# Editing a minibinder against UPF0102 protein A3J43_04410

The target, UPF0102 protein A3J43_04410 from Candidatus Uhrbacteria: MGKPHPKGIQGEDIAARYLSGKGYDVRERNVHYRGGELDIVAFDPAQKELVFVEVKSRSSRLFGWPEEDVRERKRTRLRLAAGLYLGSHRQYRTAPYRFDIIAIELRETSARVTHYKNVEIR

The starting 65-residue minibinder: MEKFKKPTVEEAKKLFEDDNTYPIFFKEVEDISDKYAKVSAYLFDPDAPKNPFKFIGEMDRKKPQ

Structure prediction before any mutation:
Amino acid sequence: MGKPHPKGIQGEDIAARYLSGKGYDVRERNVHYRGGELDIVAFDPAQKELVFVEVKSRSSRLFGWPEEDVRERKRTRLRLAAGLYLGSHRQYRTAPYRFDIIAIELRETSARVTHYKNVEIR
Amino acid sequence: MEKFKKPTVEEAKKLFEDDNTYPIFFKEVEDISDKYAKVSAYLFDPDAPKNPFKFIGEMDRKKPQ
Repeated sequence: MGKPHPKGIQGEDIAARYLSGKGYDVRERNVHYRGGELDIVAFDPAQKELVFVEVKSRSSRLFGWPEEDVRERKRTRLRLAAGLYLGSHRQYRTAPYRFDIIAIELRETSARVTHYKNVEIR
Repeated sequence: MEKFKKPTVEEAKKLFEDDNTYPIFFKEVEDISDKYAKVSAYLFDPDAPKNPFKFIGEMDRKKPQ
């Protein structure tokens, strides 16, 4: 099962590995529906809930943190995609869930991961 | 040319400024091709009970020029 050829380090790959490193179970990535998409779907075993994660790159520190970029239109698409995911996976139909944002700042030999938990999307 | 080395705990602590912000460090471990090297990624988590550097997998890094 192959991945695309190497393109260098990508923020979503960092976010997924960060989540695994923190003990999350990364279930799916890049889930696309007609009216929305989910960057990462993970399960948080400590809180026993599904986590829909939006991954954002930081390009400047002069503006607010990326969770403030998740505005009304994005919220609608995220709710729709999350609902479709839950509906198509019976084991999660009644599971508790939340939305997180992970902001990634890539540097030459390192990265910084900022994890905003339980962002108000609903 | 120069290989990245995993920082010490003291060096990593200087880079960790916020409770919800975690540094990840890359160490080159294998030359894949003329264009890419494989790196190991290590998550620094000061809340980890035993070892604050957690290996989180390998990734491909594009070589300079």

The site combined a target strand running from Ser110 to His115, a target helix bearing Ile14, Arg17, Tyr18, Gly21 and Lys22, and nearby loops. The binder's first strand paired with the target strand through backbone hydrogen bonds, while its second and third strands met the helix.

All structures here were predicted, and all binding outcomes were computed from them rather than measured. Each trial edited the running best and was compared with it. Residues belong to the binder unless marked as the target's.

## The paired strand and the first helix

Trial 1 combined p.Pro23Val in the first strand with p.Lys62Glu in the third. Pro23 had grazed target Ala111, and Lys62 had no lasting contact. The pair helped predicted binding, and both edits were carried forward. Val23 brushed target Ser110 and Ala111, and Glu62 brushed target Lys7 and Gln10. Valine suits a strand better than proline, and glutamate may have suited the nearby lysine, but neither edit was tested alone.

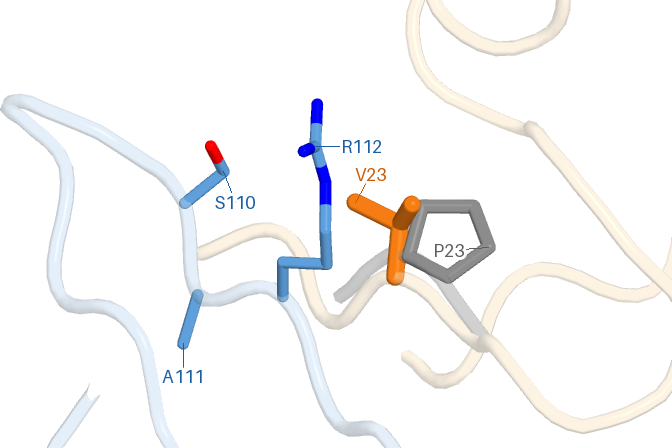
The p.Pro23Val edit, with the old side chain gray, the new one orange, and target Ser110, Ala111 and Arg112 blue. The close-ups each come from a single predicted structure, whose polar contacts are dashed; the text goes by what most predictions agree on, which may be fewer bonds.

Trial 2 made p.Lys3Ile in a loop and p.Glu17Tyr in the first helix. Lys3 had just reached target Thr109, while Glu17 had formed a salt bridge with target Arg112. With these edits, the binder's modelled hold was essentially unchanged, and neither was kept. Ile3 retained the faint contact, and Tyr17 rested against the arginine without pairing charges, suggesting that the bridge was dispensable.

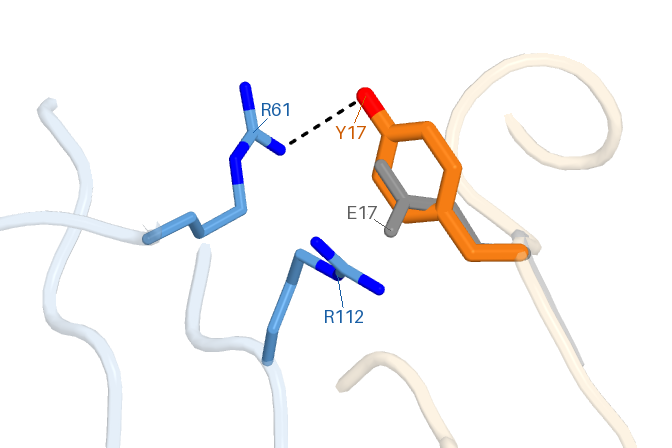
The p.Glu17Tyr edit beside target Arg61 and Arg112.

## The third strand against the target helix

Trial 3 introduced p.Ile56Leu and p.Glu58Ile in the third strand. Ile56 had lain against target Arg17 and Gly21, and the backbone of Glu58 had hydrogen-bonded to that arginine. Predicted binding was on par with the running best, which stayed in place. Both new residues bonded to target Arg17 through their backbones, a contact that many side chains would probably allow.

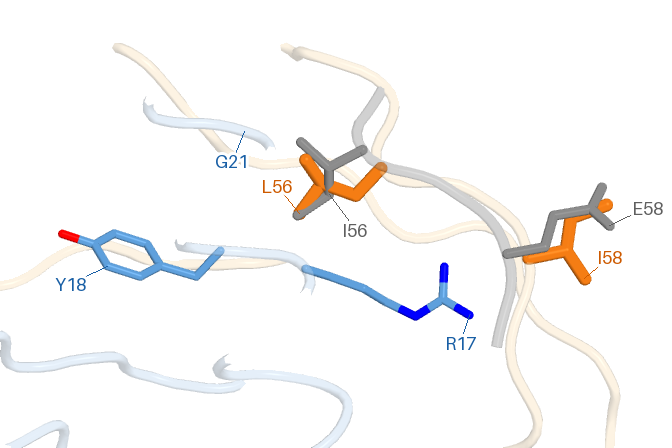
The p.Ile56Leu and p.Glu58Ile edits with target Arg17, Tyr18 and Gly21.

Trial 4 isolated p.Ile56Leu, again replacing the isoleucine beside target Arg17 and Gly21. The variant's computed affinity was maintained, and the edit was set aside. Leu56 still leaned on the arginine, so the two similarly sized hydrophobic side chains appeared interchangeable.

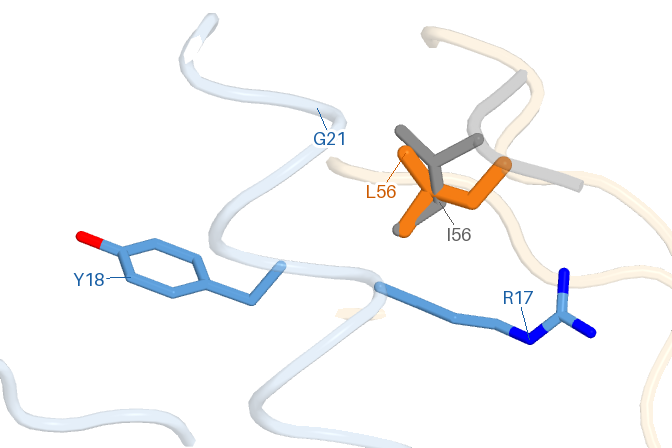
The p.Ile56Leu edit alone, with target Arg17, Tyr18 and Gly21.

## Around the target strand and its loop

Trial 5 made p.Glu17Arg, reversing the charge of the helix residue that had paired with target Arg112. It made no appreciable difference to predicted binding and was not kept. Arg17 of the binder put a like charge near target Arg112, while Glu62 gained a salt bridge with target Lys7. Either that compensated, or the charge at position 17 mattered little.

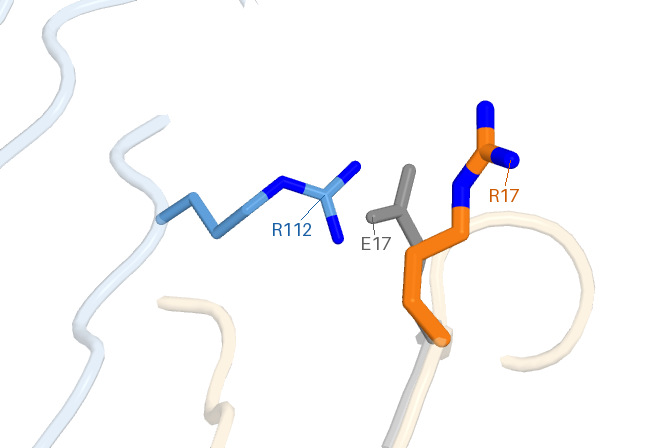
The p.Glu17Arg edit next to target Arg112.

Trial 6 made p.Ile24Met in the first strand, where isoleucine had touched target Val113 and shared a backbone hydrogen bond with target Ala111. The modelled hold stayed about the same, and Ile24 remained. Met24 preserved both contacts and also reached target Ile14, Arg17 and Tyr18. The cost of ordering a flexible methionine may have offset the extra packing.

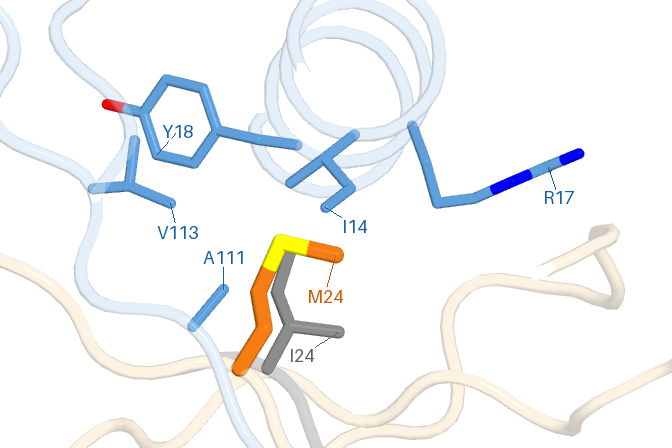
The p.Ile24Met edit among target Ile14, Arg17, Tyr18, Ala111 and Val113.

Trial 7 changed the next residue with p.Phe25Leu, removing a ring that had rested on target Ser110. Predicted binding was weaker than that of the running best, so the edit was dropped. Leu25 only skimmed target Thr109 and Ser110, and the smaller side chain probably covered this surface less well.

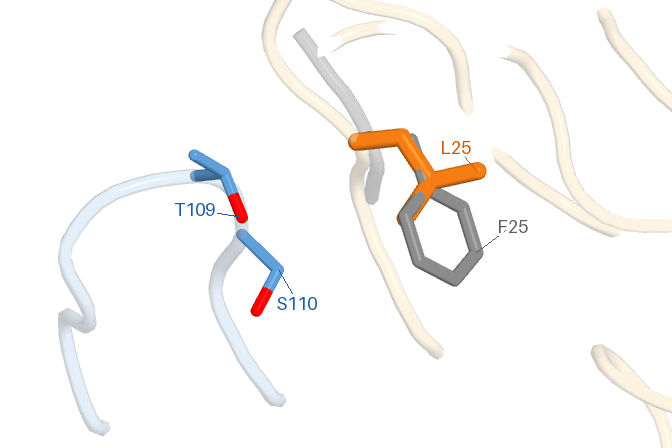
The p.Phe25Leu edit with target Thr109 and Ser110.

Trial 8 made p.Thr8Leu in the first helix, where threonine had no consistent target contact. Predicted affinity increased, and the edit joined the running best. Leu8 lightly touched target Thr109, and Arg61 gained a hydrogen bond to the backbone of target Glu108. The benefit may have been indirect, although that bond had also appeared in trial 7 and so could not guarantee a gain.

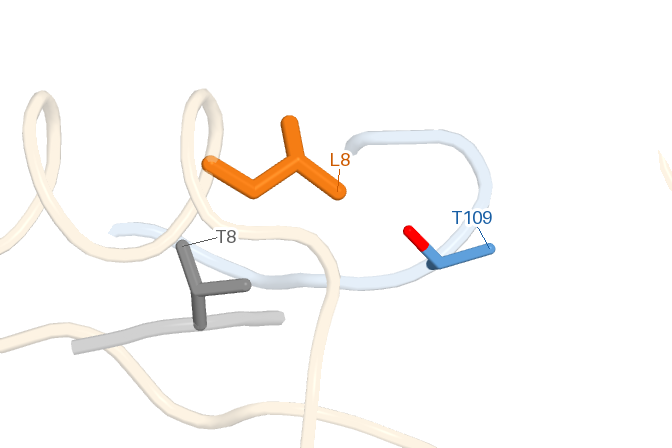
The p.Thr8Leu edit near target Thr109, with the old binder laid onto the new pose.

Trial 9 paired p.Phe26His in the first strand with p.Asp60His in the third. Phe26 had nestled among target Ile14, Thr109, Ser110 and Ala111, bonding to the threonine backbone to backbone, while Asp60 had no regular partner. The edits badly hurt predicted binding and were discarded. The variant could not be placed reliably on the target, leaving its contacts unknown. A polar ring in place of a well-packed phenylalanine was a plausible cause, though the two edits could not be separated.

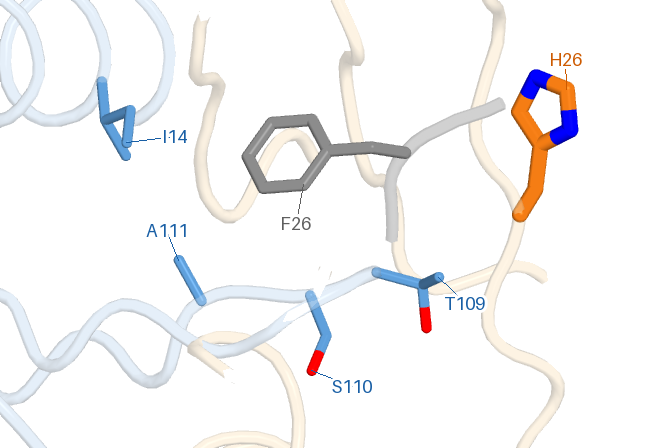
The p.Phe26His edit with target Ile14, Thr109, Ser110 and Ala111, the variant laid onto the earlier design's pose.

## The margins of the interface

Trial 10 combined p.Tyr36Gln in the second strand with p.Lys54Ser in the third. Tyr36 had no persistent contact at this stage, whereas Lys54 had lain against target Gly21 and hydrogen-bonded to its backbone. With these edits, the modelled hold loosened, and both were rejected. Neither new residue engaged the target steadily. Serine was probably too short to reach the glycine, but losing the tyrosine may also have mattered.

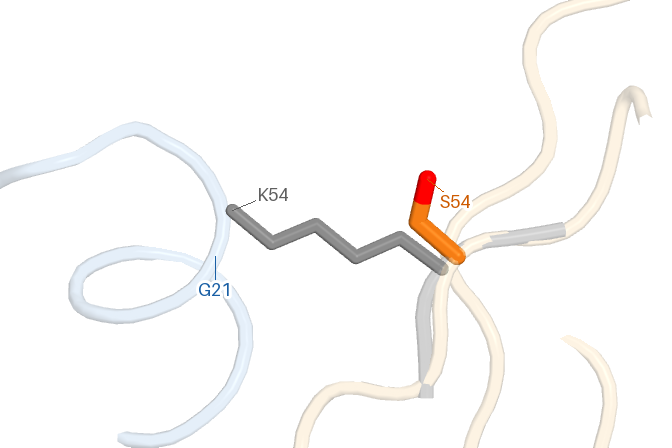
The p.Lys54Ser edit with target Gly21.

Trial 11 made p.Asp18Glu, lengthening a first-helix residue that had no stable target contact. Predicted binding was stronger than that of the running best, and the edit was carried forward. Glu18 found no steady partner either. Elsewhere, Thr21 gained a hydrogen bond to target Thr114, Leu43 met target Tyr18, and Asp45 formed a salt bridge with target Lys22, while Asn20 and Phe25 lost contacts. The binder may have settled differently, but no direct contact explained the gain.

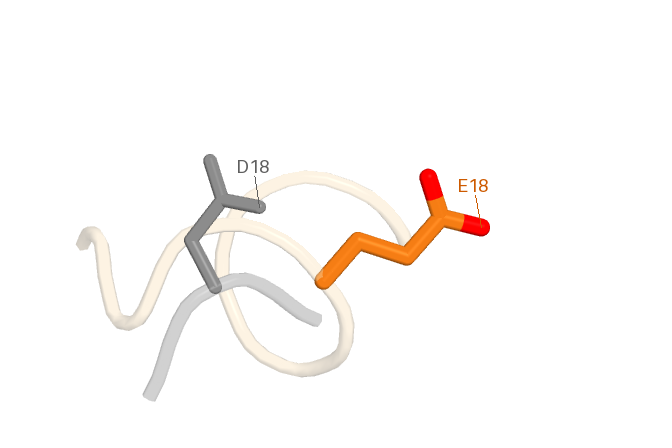
The p.Asp18Glu edit, with no target residue close enough to draw.

## Across the third and first strands

Trial 12 made p.Arg61Val in the third strand. Arg61 had pressed against target Ile9 and hydrogen-bonded to the backbone of target Glu108. Computed affinity decreased sharply, and arginine was retained. Val61 touched target Gln10 instead, and the salt bridge from Glu11 to target Arg112 disappeared. A short, nonpolar side chain presumably could not link the two target loops as arginine had.

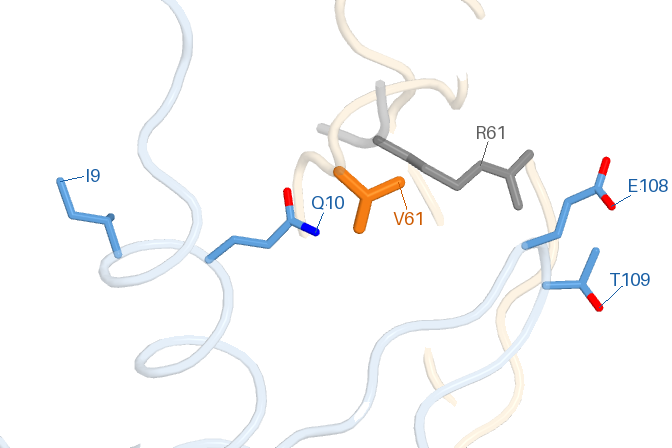
The p.Arg61Val edit with target Ile9, Gln10, Glu108 and Thr109.

Trial 13 repeated p.Ile56Leu on the updated running best, where Ile56 had met target Arg17 through packing and a backbone hydrogen bond. The edit left predicted binding about the same and was not adopted. Leu56 reproduced both contacts, which likely explained the tolerance.

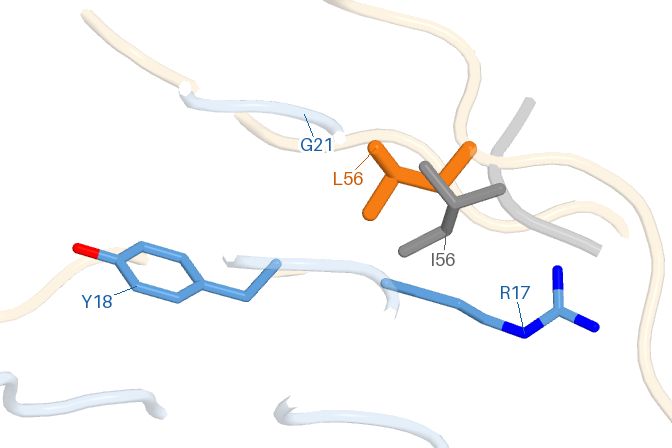
The repeated p.Ile56Leu edit with target Arg17, Tyr18 and Gly21.

Trial 14 made p.Val23Phe in the first strand, where valine had lightly contacted target Ser110, Ala111 and Arg112. The binder's predicted hold loosened, so Val23 stayed. Phe23 lay against target Arg107 and Arg112. Meanwhile, Glu11 switched its salt bridge from target Arg112 to target Arg107, and Leu15 lost its packing on target Arg112. The bulky ring may have disturbed the first helix's fit.

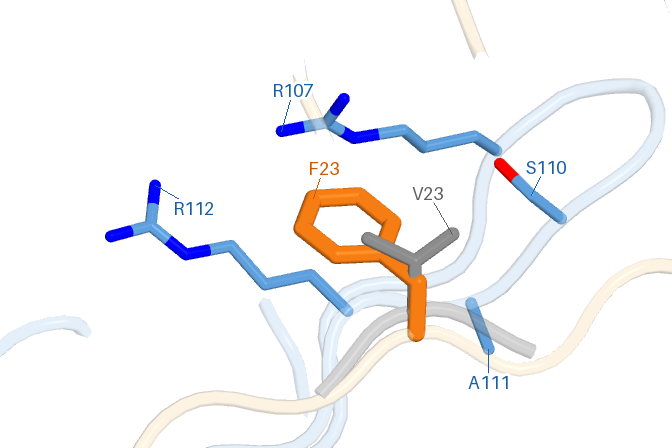
The p.Val23Phe edit with target Arg107, Ser110, Ala111 and Arg112.

Trial 15 made p.Arg61Ile, replacing the third-strand arginine that had spanned target Ile9 and Glu108. Predicted binding was far weaker than that of the running best, and the edit was discarded. Like valine, Ile61 settled on target Gln10 and lacked the hydrogen bond. This supported the inference that the position needed reach and a polar tip.

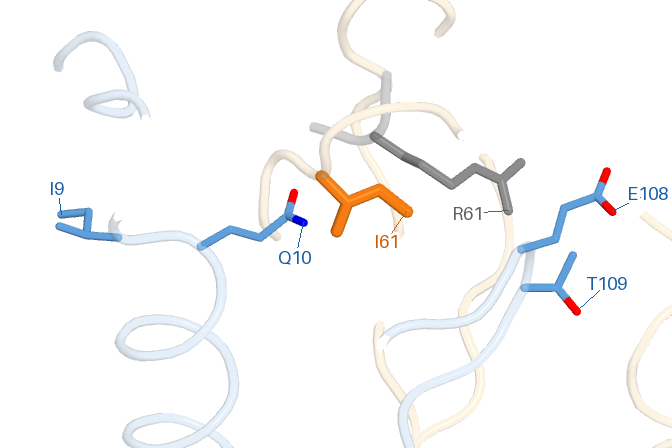
The p.Arg61Ile edit with target Ile9, Gln10, Glu108 and Thr109.

Trial 16 made p.Glu58Asp, shortening the third-strand residue whose backbone had bonded to target Arg17. Expected affinity was maintained, and the running best stood. Asp58 kept that bond, again suggesting that the side chain here mattered little.

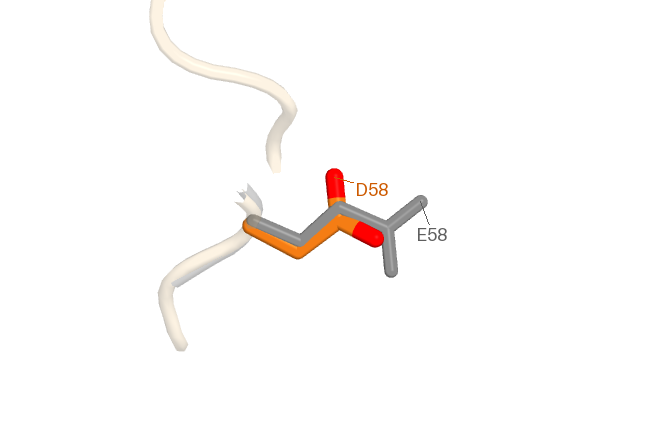
The p.Glu58Asp edit, with no target residue near enough to be shown.

## The loop before the first strand

Trial 17 made p.Thr21Glu in this loop. Thr21 had touched target Arg112 and hydrogen-bonded to target Thr114. The edit hurt predicted binding and was dropped. Glu21 still met target Arg112 and gained a salt bridge with target Arg58, but it lost the hydrogen bond and approached target Glu105. That loss and the repulsion between acids probably outweighed the new bridge.

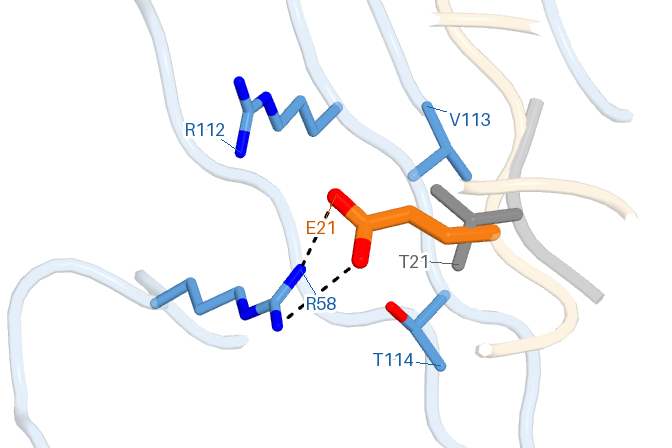
The p.Thr21Glu edit with target Arg58, Arg112, Val113 and Thr114.

## The whole interface

The overall best design carried p.Thr8Leu, p.Asp18Glu, p.Pro23Val and p.Lys62Glu. Its interface was modelled with confidence, and its predicted binding was far better than the starting design's.

Its sequence: MEKFKKPLVEEAKKLFEEDNTYVIFFKEVEDISDKYAKVSAYLFDPDAPKNPFKFIGEMDREKPQ

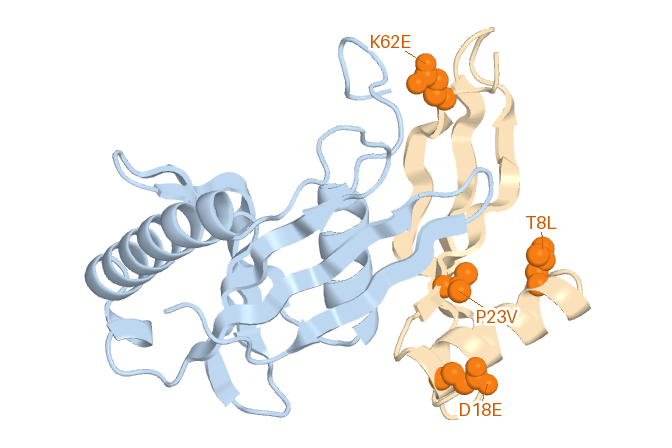
The final complex, with the target pale blue, the binder pale orange and the side chains that differ from the start as orange spheres.

The predictions favored a binder whose Tyr22, Ile24 and Phe26 paired backbones with target Val113, Ala111 and Thr109, while hydrophobic Leu43, Ile56 and Met59 covered the target helix. The clearest side-chain preferences were a long hydrogen-bond donor at 61, an aromatic ring at 25, a small polar residue at 21 and a compact one at 23. Paired edits also suggested keeping phenylalanine at 26 and a long donor such as lysine at 54.

Positions 17, 24, 56 and 58 tolerated the replacements tried, and the predicted gains came from residues with little or no direct target contact. The models therefore favored preserving the central contacts and varying their surroundings, while avoiding short hydrophobic residues at 61, bulk at 23, a smaller side chain at 25 and an acid at 21.